The binder covers a surface of strands and loops on a biotin/lipoyl-binding protein from the Terrabacteria group. Methionines and prolines offer greasy patches there, alongside backbone groups available for hydrogen bonding. All structures and binding effects described here come from computation, not measurement.

The target, possibly one domain of a larger protein: MVEDEREKALAGSVKPAHTGEARVYAPMPGLVIGVAVEIGASVTLGQTVVVLEAMKMENDLAAPRAGTIKEIKVSKGQTVNQGDVLVVIG

The starting helical minibinder, which is the first lead: SDEEEARRAYLARLVRKMRRLAEKNPHLRRLFELFERLLAEGLSPGEVYSAMFDAFKELMERIPDGDRSAASKFFNAFNQFMQVIAAQ

Here is the predicted structure of the unmutated complex.
């Protein structure tokens, strides 16, 4: 078992994946043109969860880690600003 | 850990996608070279994003219509990469 090595790695770097939640953010202002998930669904790393239209392009926003969709804060047709949290994964 | 390995593999795939698109288009090649330089300089994720977004906006103003699909794919891969880095 490698739990001691894991504790040593964590001692060097204080944060992160331990919280159990990850958030998908809007990287720029845009229009939500699709929400590809539902609350309670399982997602994998890289799975598209929201599609934004910005700069005349479709931007696929993907899950930054695997988990379960805990919250969806946006709907198709909604405009968003840079930094807005769109989806919470637990 | 398995999560860390998966994350590294995903990030590597995104970089490969950006590199392949850059090999086909001189404008995307310059953008990819900028990306590599900004990461090597140790800038924060926000600084990398801001510089790349500005460069991408200027590219889209003058890019031929036939190259827009490739540019969109490049920027999607870039954004997905930055979502992971910003989550740390």
């Amino acid at each position: 078992m490698v739990e001691d090595e894991r504790e040593k790695a964590l001692a060097g770097s204080v944060k992160p994946a331990h919280t159990g939640e990850a958030r998908v953010y809007a990287p720029m202002p845009g229009l939500v043109i699709g929400v590809a998930v539902e609350i309670g669904a399982s997602v994998t790393l890289g799975q598209t969860v929201v599609v934004l239209e910005a700069m005349k392009m479709e931007n696929d926003l993907a899950a930054p880690r695997a988990g379960t969709i805990k919250e969806i804060k946006v709907s198709k047709g909604q405009t968003v600003n840079q930094g807005d949290v769109l989806v919470v994964i637990g | 850990s398995d999560e860390e390995e998966a994350r590294r593999a995903y990030l590597a795939r995104l970089v490969r996608k950006m590199r392949r698109l850059a090999e086909k288009n001189p404008h995307l090649r310059r953008l990819f070279e900028l990306f590599e330089r900004l990461l090597a300089e140790g800038l924060s994720p926000g600084e990398v994003y801001s510089a790349m977004f500005d460069a991408f906006k200027e590219l889209m103003e003058r890019i031929p219509d036939g190259d827009r699909s490739a540019a969109s794919k490049f920027f999607n891969a870039f954004n997905q990469f930055m979502q992971v880095i910003a989550a740390q």

Every swap is made in the binder, and each mutant is compared with the current lead.

## Mutant 1: positions 3 and 79

Glutamate 3 to serine with asparagine 79 to glycine is expected to hurt. Glu3 only grazes the target's Ala17, while Asn79 rests on its Pro27, and neither replacement keeps contact. Glycine has no side chain to cover the proline and may also loosen helix 4.

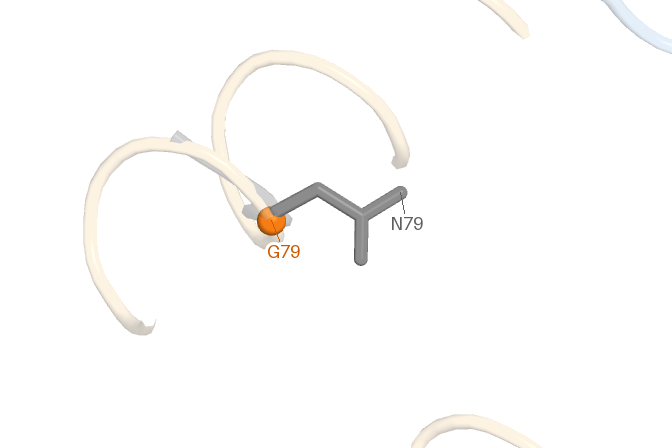
Asparagine 79 to glycine, with the old side chain gray and the new residue orange; target residues, blue in close-ups, are too distant to appear. Each close-up shows one of several predicted models, with close polar atoms joined by dashes; the description keeps to bonds found in a majority of the models.

## Mutant 2: positions 3 and 72

With glutamate 3 to lysine and serine 72 to leucine, predicted binding is much weaker. Lys3 makes no lasting contact. Leu72 meets the target's Met57 as serine does, but binder Asn76 and Gln80 lose hydrogen bonds to target Glu58 and Asp60, respectively. The extra bulk may displace helix 4.

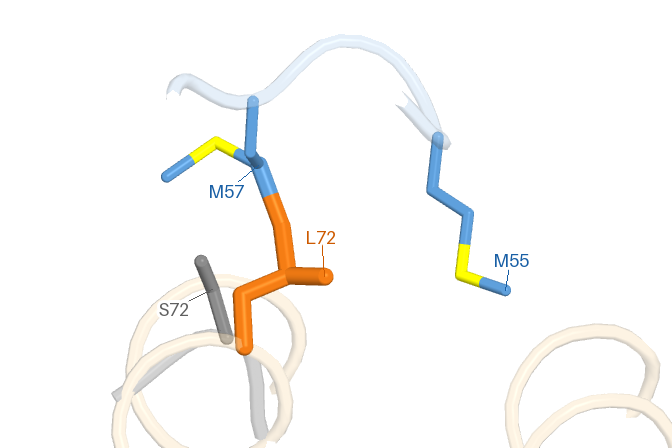
Serine 72 to leucine, with target Met55 and Met57.

## Mutant 3: positions 10 and 56

Combining tyrosine 10 to isoleucine and phenylalanine 56 to leucine is expected to hurt badly. Tyr10 spans the target's Leu45 and Gly46, whereas isoleucine reaches only Leu45. Leu56 retains target Met55 and Met57. Binder Tyr49 and Gln80 lose their backbone bonds, suggesting a wider shift.

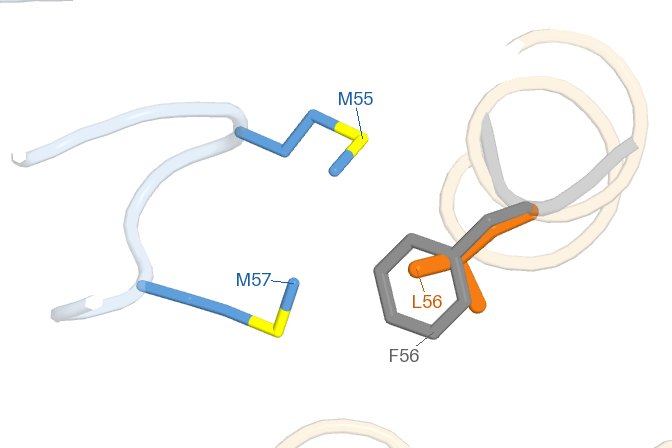
Phenylalanine 56 to leucine, with target Met55 and Met57.

## Mutant 4: positions 3 and 76

Glutamate 3 to glutamine plus asparagine 76 to glycine gives weaker predicted binding. Asn76 hydrogen-bonds to the backbone of target Glu58 and Asp60, which glycine fails to do. Binder Ser72 and Gln80 also lose their hold. Losing the amide is a plausible cause, though Gln3 also gives up the light touch on target Ala17.

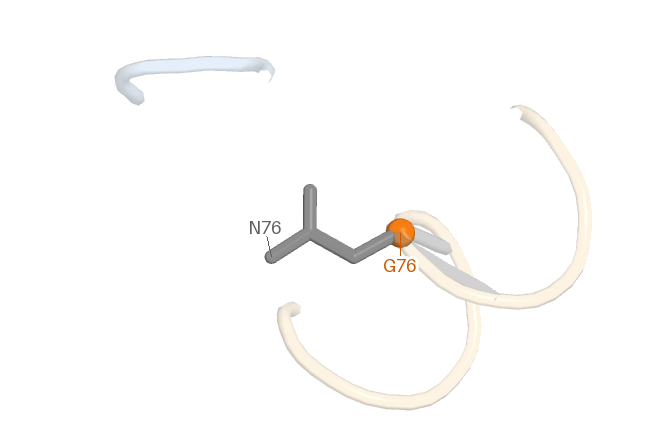
Asparagine 76 to glycine, with no target residue near enough to draw.

## Mutant 5: positions 75 and 76

A mutant with phenylalanine 75 to tyrosine and asparagine 76 to serine is expected to be a much weaker binder. Tyr75 keeps the target's Met28 and Met55 and adds Met57. Ser76 merely brushes target Asp60, probably being too short to reproduce the asparagine's backbone bonds.

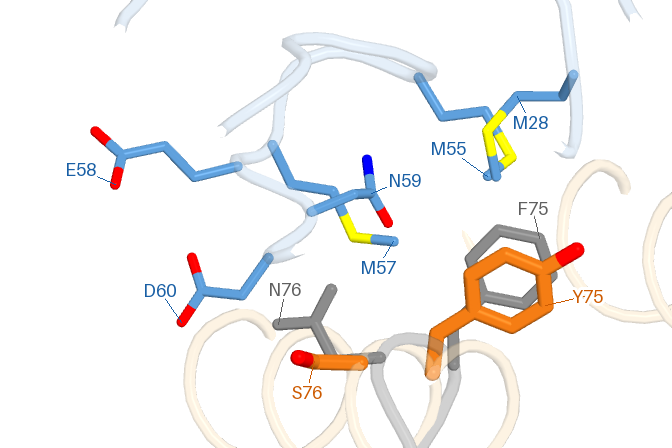
Phenylalanine 75 to tyrosine and asparagine 76 to serine, with target Met28, Met55, Met57, Glu58 and Asp60.

## Mutant 6: positions 1 and 84

Predicted binding is far weaker after serine 1 to glutamine and valine 84 to tryptophan. Position 1 stays off the interface. Trp84 keeps valine's contact with target Pro64 and bonds to its backbone, but binder Gln80 loses its bond to target Asp60. The large ring may crowd this end of the helix.

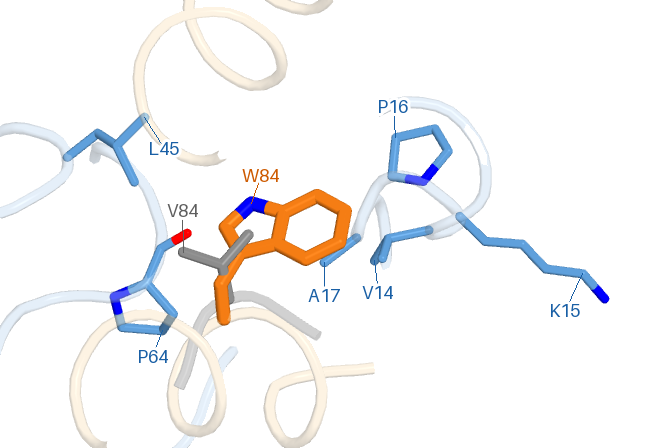
Valine 84 to tryptophan, with target Val14, Lys15, Pro16, Ala17, Leu45 and Pro64.

## Mutant 7: positions 60 and 80

Methionine 60 to glutamine together with glutamine 80 to methionine is expected to hurt. Position 60 only skims the target's methionines, before and after. Met80 lies against target Asp60 and Ala62, but its nonpolar side chain cannot replace glutamine's bond to the Asp60 backbone, which may explain the decline.

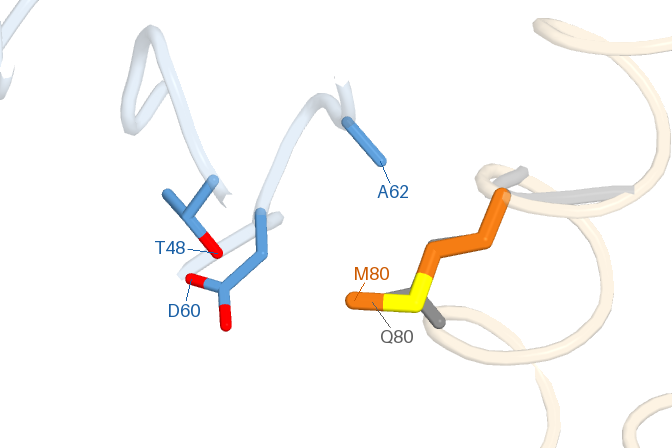
Glutamine 80 to methionine, with target Thr48, Asp60 and Ala62.

## Mutant 8: positions 56 and 75

Phenylalanine 56 to leucine and phenylalanine 75 to arginine make predicted binding much weaker. Leu56 retains only a faint contact with target Met55. Arg75 gains hydrogen bonds to target Glu58 and Asn59 but leaves Met28, while binder Tyr49, Asn76 and Gln80 each lose backbone bonding. A charge probably suits this methionine patch poorly.

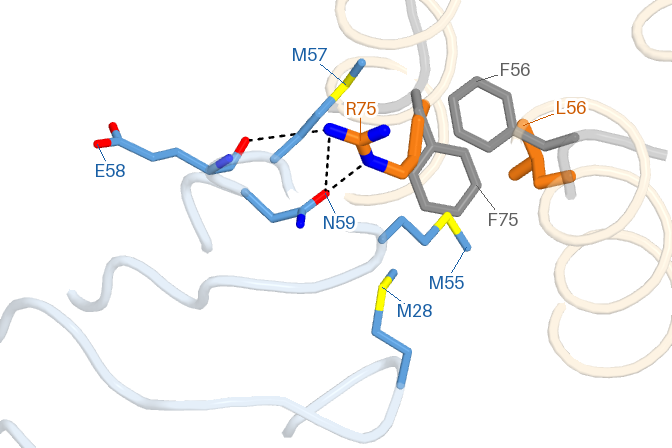
Phenylalanine 75 to arginine and phenylalanine 56 to leucine, with target Met28, Met55, Met57, Glu58 and Asn59.

## Mutant 9: positions 1 and 56

Serine 1 to glutamate with phenylalanine 56 to isoleucine yields what is expected to be a weaker binder. Position 1 again stays clear of the target. Where phenylalanine covers target Met55 and Met57, the shorter, branched isoleucine only grazes Met55, so lost nonpolar contact is the likelier cause.

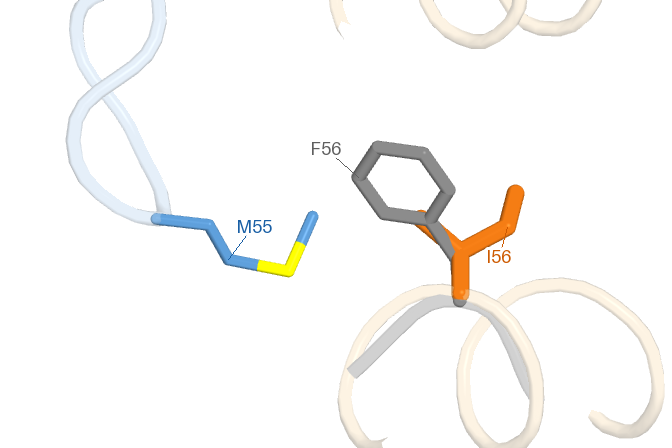
Phenylalanine 56 to isoleucine, with target Met55.

## Mutant 10: positions 49 and 80

Tyrosine 49 to phenylalanine with glutamine 80 to asparagine is expected to help, and this mutant becomes the current lead. Phe49 stays against target Pro27 without tyrosine's hydrogen bond. Asn80 keeps the bond to the target's Asp60 backbone and adds one to Ala62, although binder Asn76 lets go of target Glu58. The shorter amide may fit this strand better, but neither swap is tested alone.

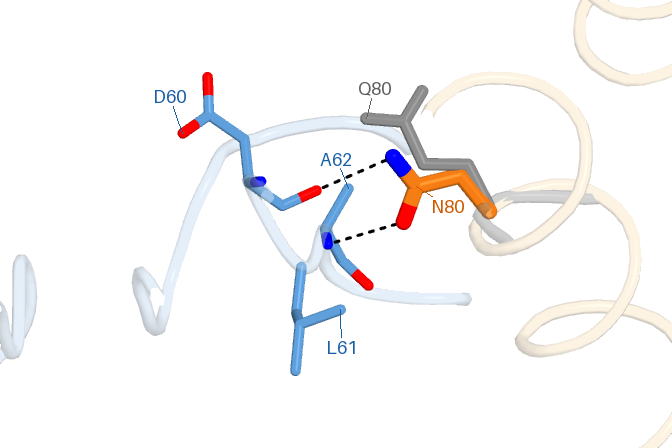
Glutamine 80 to asparagine, with target Asp60, Leu61 and Ala62.

## Mutant 11: positions 68 and 75

Arginine 68 to lysine plus phenylalanine 75 to methionine leaves predicted binding about the same, so the current lead stands. Lys68 drops arginine's marginal contacts, and Met75 keeps target Met28 but not Met55. Binder Ser50, Phe53 and Met60 pick up target Gln82, Pro29 and Met57, respectively, perhaps compensating.

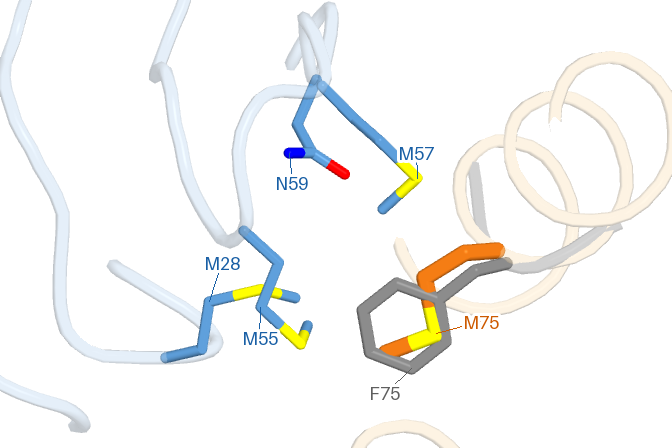
Phenylalanine 75 to methionine, with target Met28, Met55, Met57 and Asn59.

## Mutant 12: positions 80 and 83

Asparagine 80 to glutamine and glutamine 83 to asparagine are together expected to hurt greatly. Gln80 now just brushes target Asp60 and Ala62, losing the backbone bonds. Asn83 bonds to the backbone of target Ala62 instead of Tyr25. The same amides trade places, so their reach appears to matter.

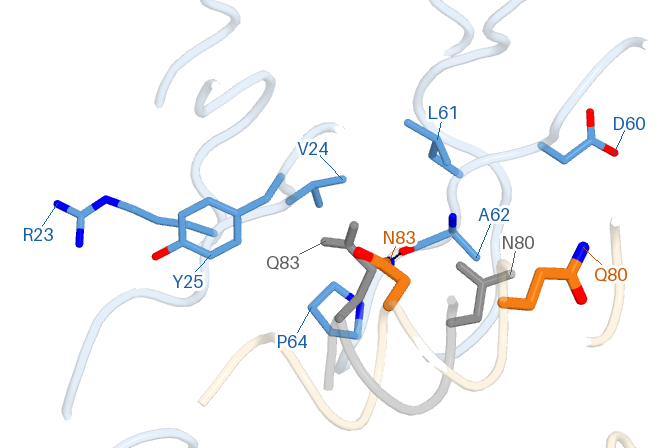
Glutamine 83 to asparagine and asparagine 80 to glutamine, with target Tyr25, Asp60 and Ala62.

## Mutant 13: positions 11 and 87

Leucine 11 to valine with alanine 87 to methionine is expected to make little difference, and neither swap is kept. Val11 adds target Val14 to the existing Ala11 contact, while Met87 adds target Ala22 to Pro64. Extra nonpolar contact here brings no clear predicted gain.

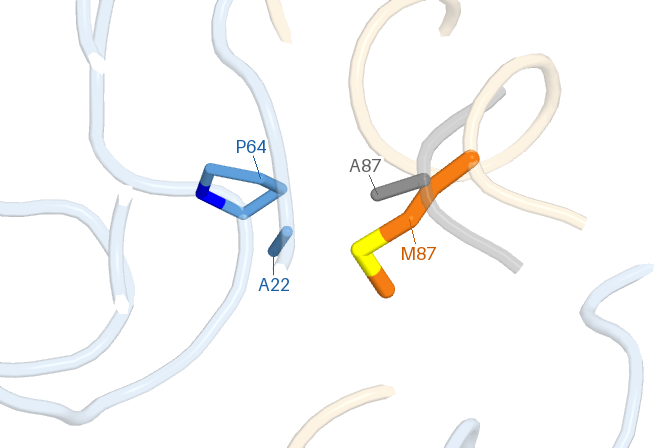
Alanine 87 to methionine, with target Ala22 and Pro64.

## Mutant 14: positions 56 and 85

After phenylalanine 56 to leucine and isoleucine 85 to leucine, predicted binding is essentially unchanged, and the current lead stays. Leu85 preserves the contact with target Val14. Leu56 holds target Met55 but releases Met57, which binder Met60 and Phe75 now cover. Leucine thus seems tolerable at 56, and the earlier setbacks may reflect its partner swaps or the older lead.

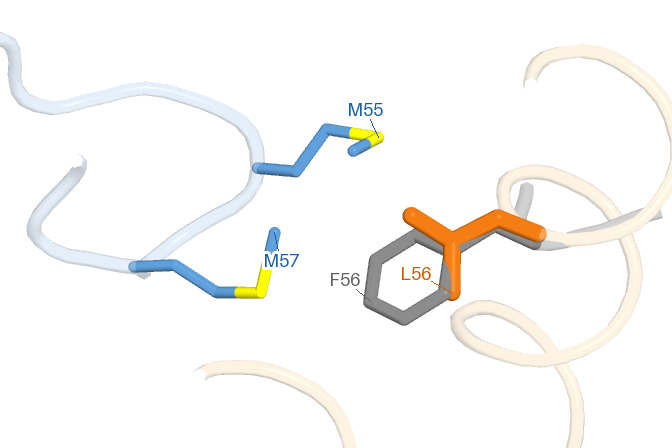
Phenylalanine 56 to leucine, with target Met55 and Met57.

## Mutant 15: positions 10 and 85

With tyrosine 10 to methionine and isoleucine 85 to phenylalanine, the design is expected to be a far weaker binder. Met10 still meets target Leu45 and Gly46. Phe85 loses target Val14, and neighboring binder Val84 leaves target Pro64. Either the missing ring at 10 or the added bulk at 85 could be responsible.

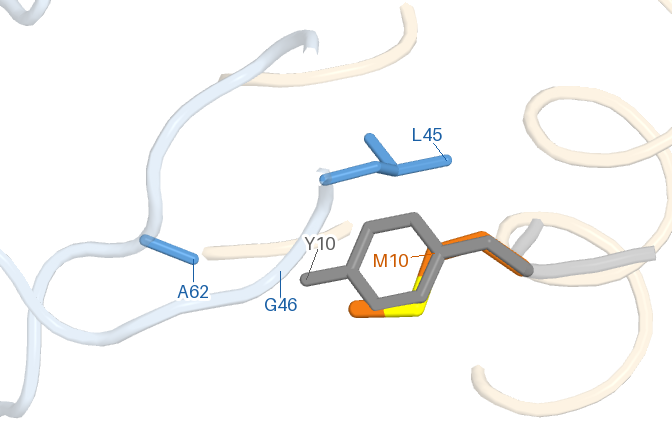
Tyrosine 10 to methionine, with target Leu45, Gly46 and Ala62.

## Mutant 16: positions 19 and 75

Arginine 19 to leucine with phenylalanine 75 to tyrosine gives stronger predicted binding, making this the current lead. Position 19 trades a salt bridge with target Glu7 for nonpolar contact with target Arg6. Tyr75 keeps target Met28 but leaves Met55, as binder Lys57 meets Met55 and Phe53 gains target Pro29. The contacts do not reveal which swap helps, but the result suggests that Ser76 was the liability in mutant 5.

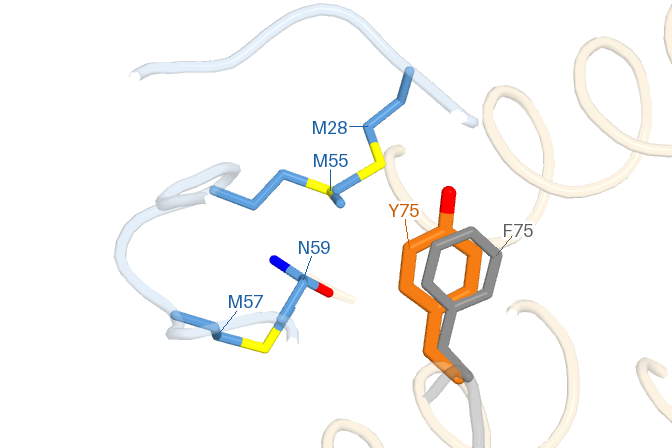
Phenylalanine 75 to tyrosine, with target Met28, Met55, Met57 and Asn59.

## What the target wants

The best design overall carries Leu19, Phe49, Tyr75 and Asn80. Its interface is modelled with confidence, and its predicted binding is much stronger than the starting design's.

Final sequence: SDEEEARRAYLARLVRKMLRLAEKNPHLRRLFELFERLLAEGLSPGEVFSAMFDAFKELMERIPDGDRSAASKFYNAFNNFMQVIAAQ

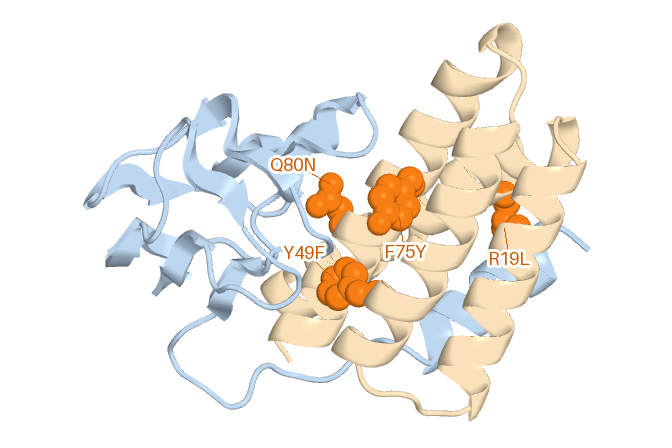
The final complex, with the target pale blue, the binder pale orange and side chains that differ from the start as orange spheres.

The predictions favor a nonpolar cover over the target's Pro27, Met28, Pro29, Met55 and Met57, supplied largely by binder Phe49, Phe53, Phe56 and Tyr75. Leucine at 56 and methionine at 75 can be tolerated. Binder Tyr10 is favored over target Leu45 and Gly46, and Leu19 beside target Arg6.

Along helix 4, they favor amides of the right length: Asn76 for the backbone of target Asp60, Asn80 for Asp60 and Ala62, and Gln83 for Tyr25, with Asn79 against target Pro27.

They disfavor glycine at binder positions 76 and 79, serine at 76, methionine at 80, isoleucine at 56, arginine at 75, and added bulk at 72, 84 or 85. Every mutant that replaces binder Glu3 or Tyr10 also fares worse. Because all swaps come in pairs, these preferences remain inferences.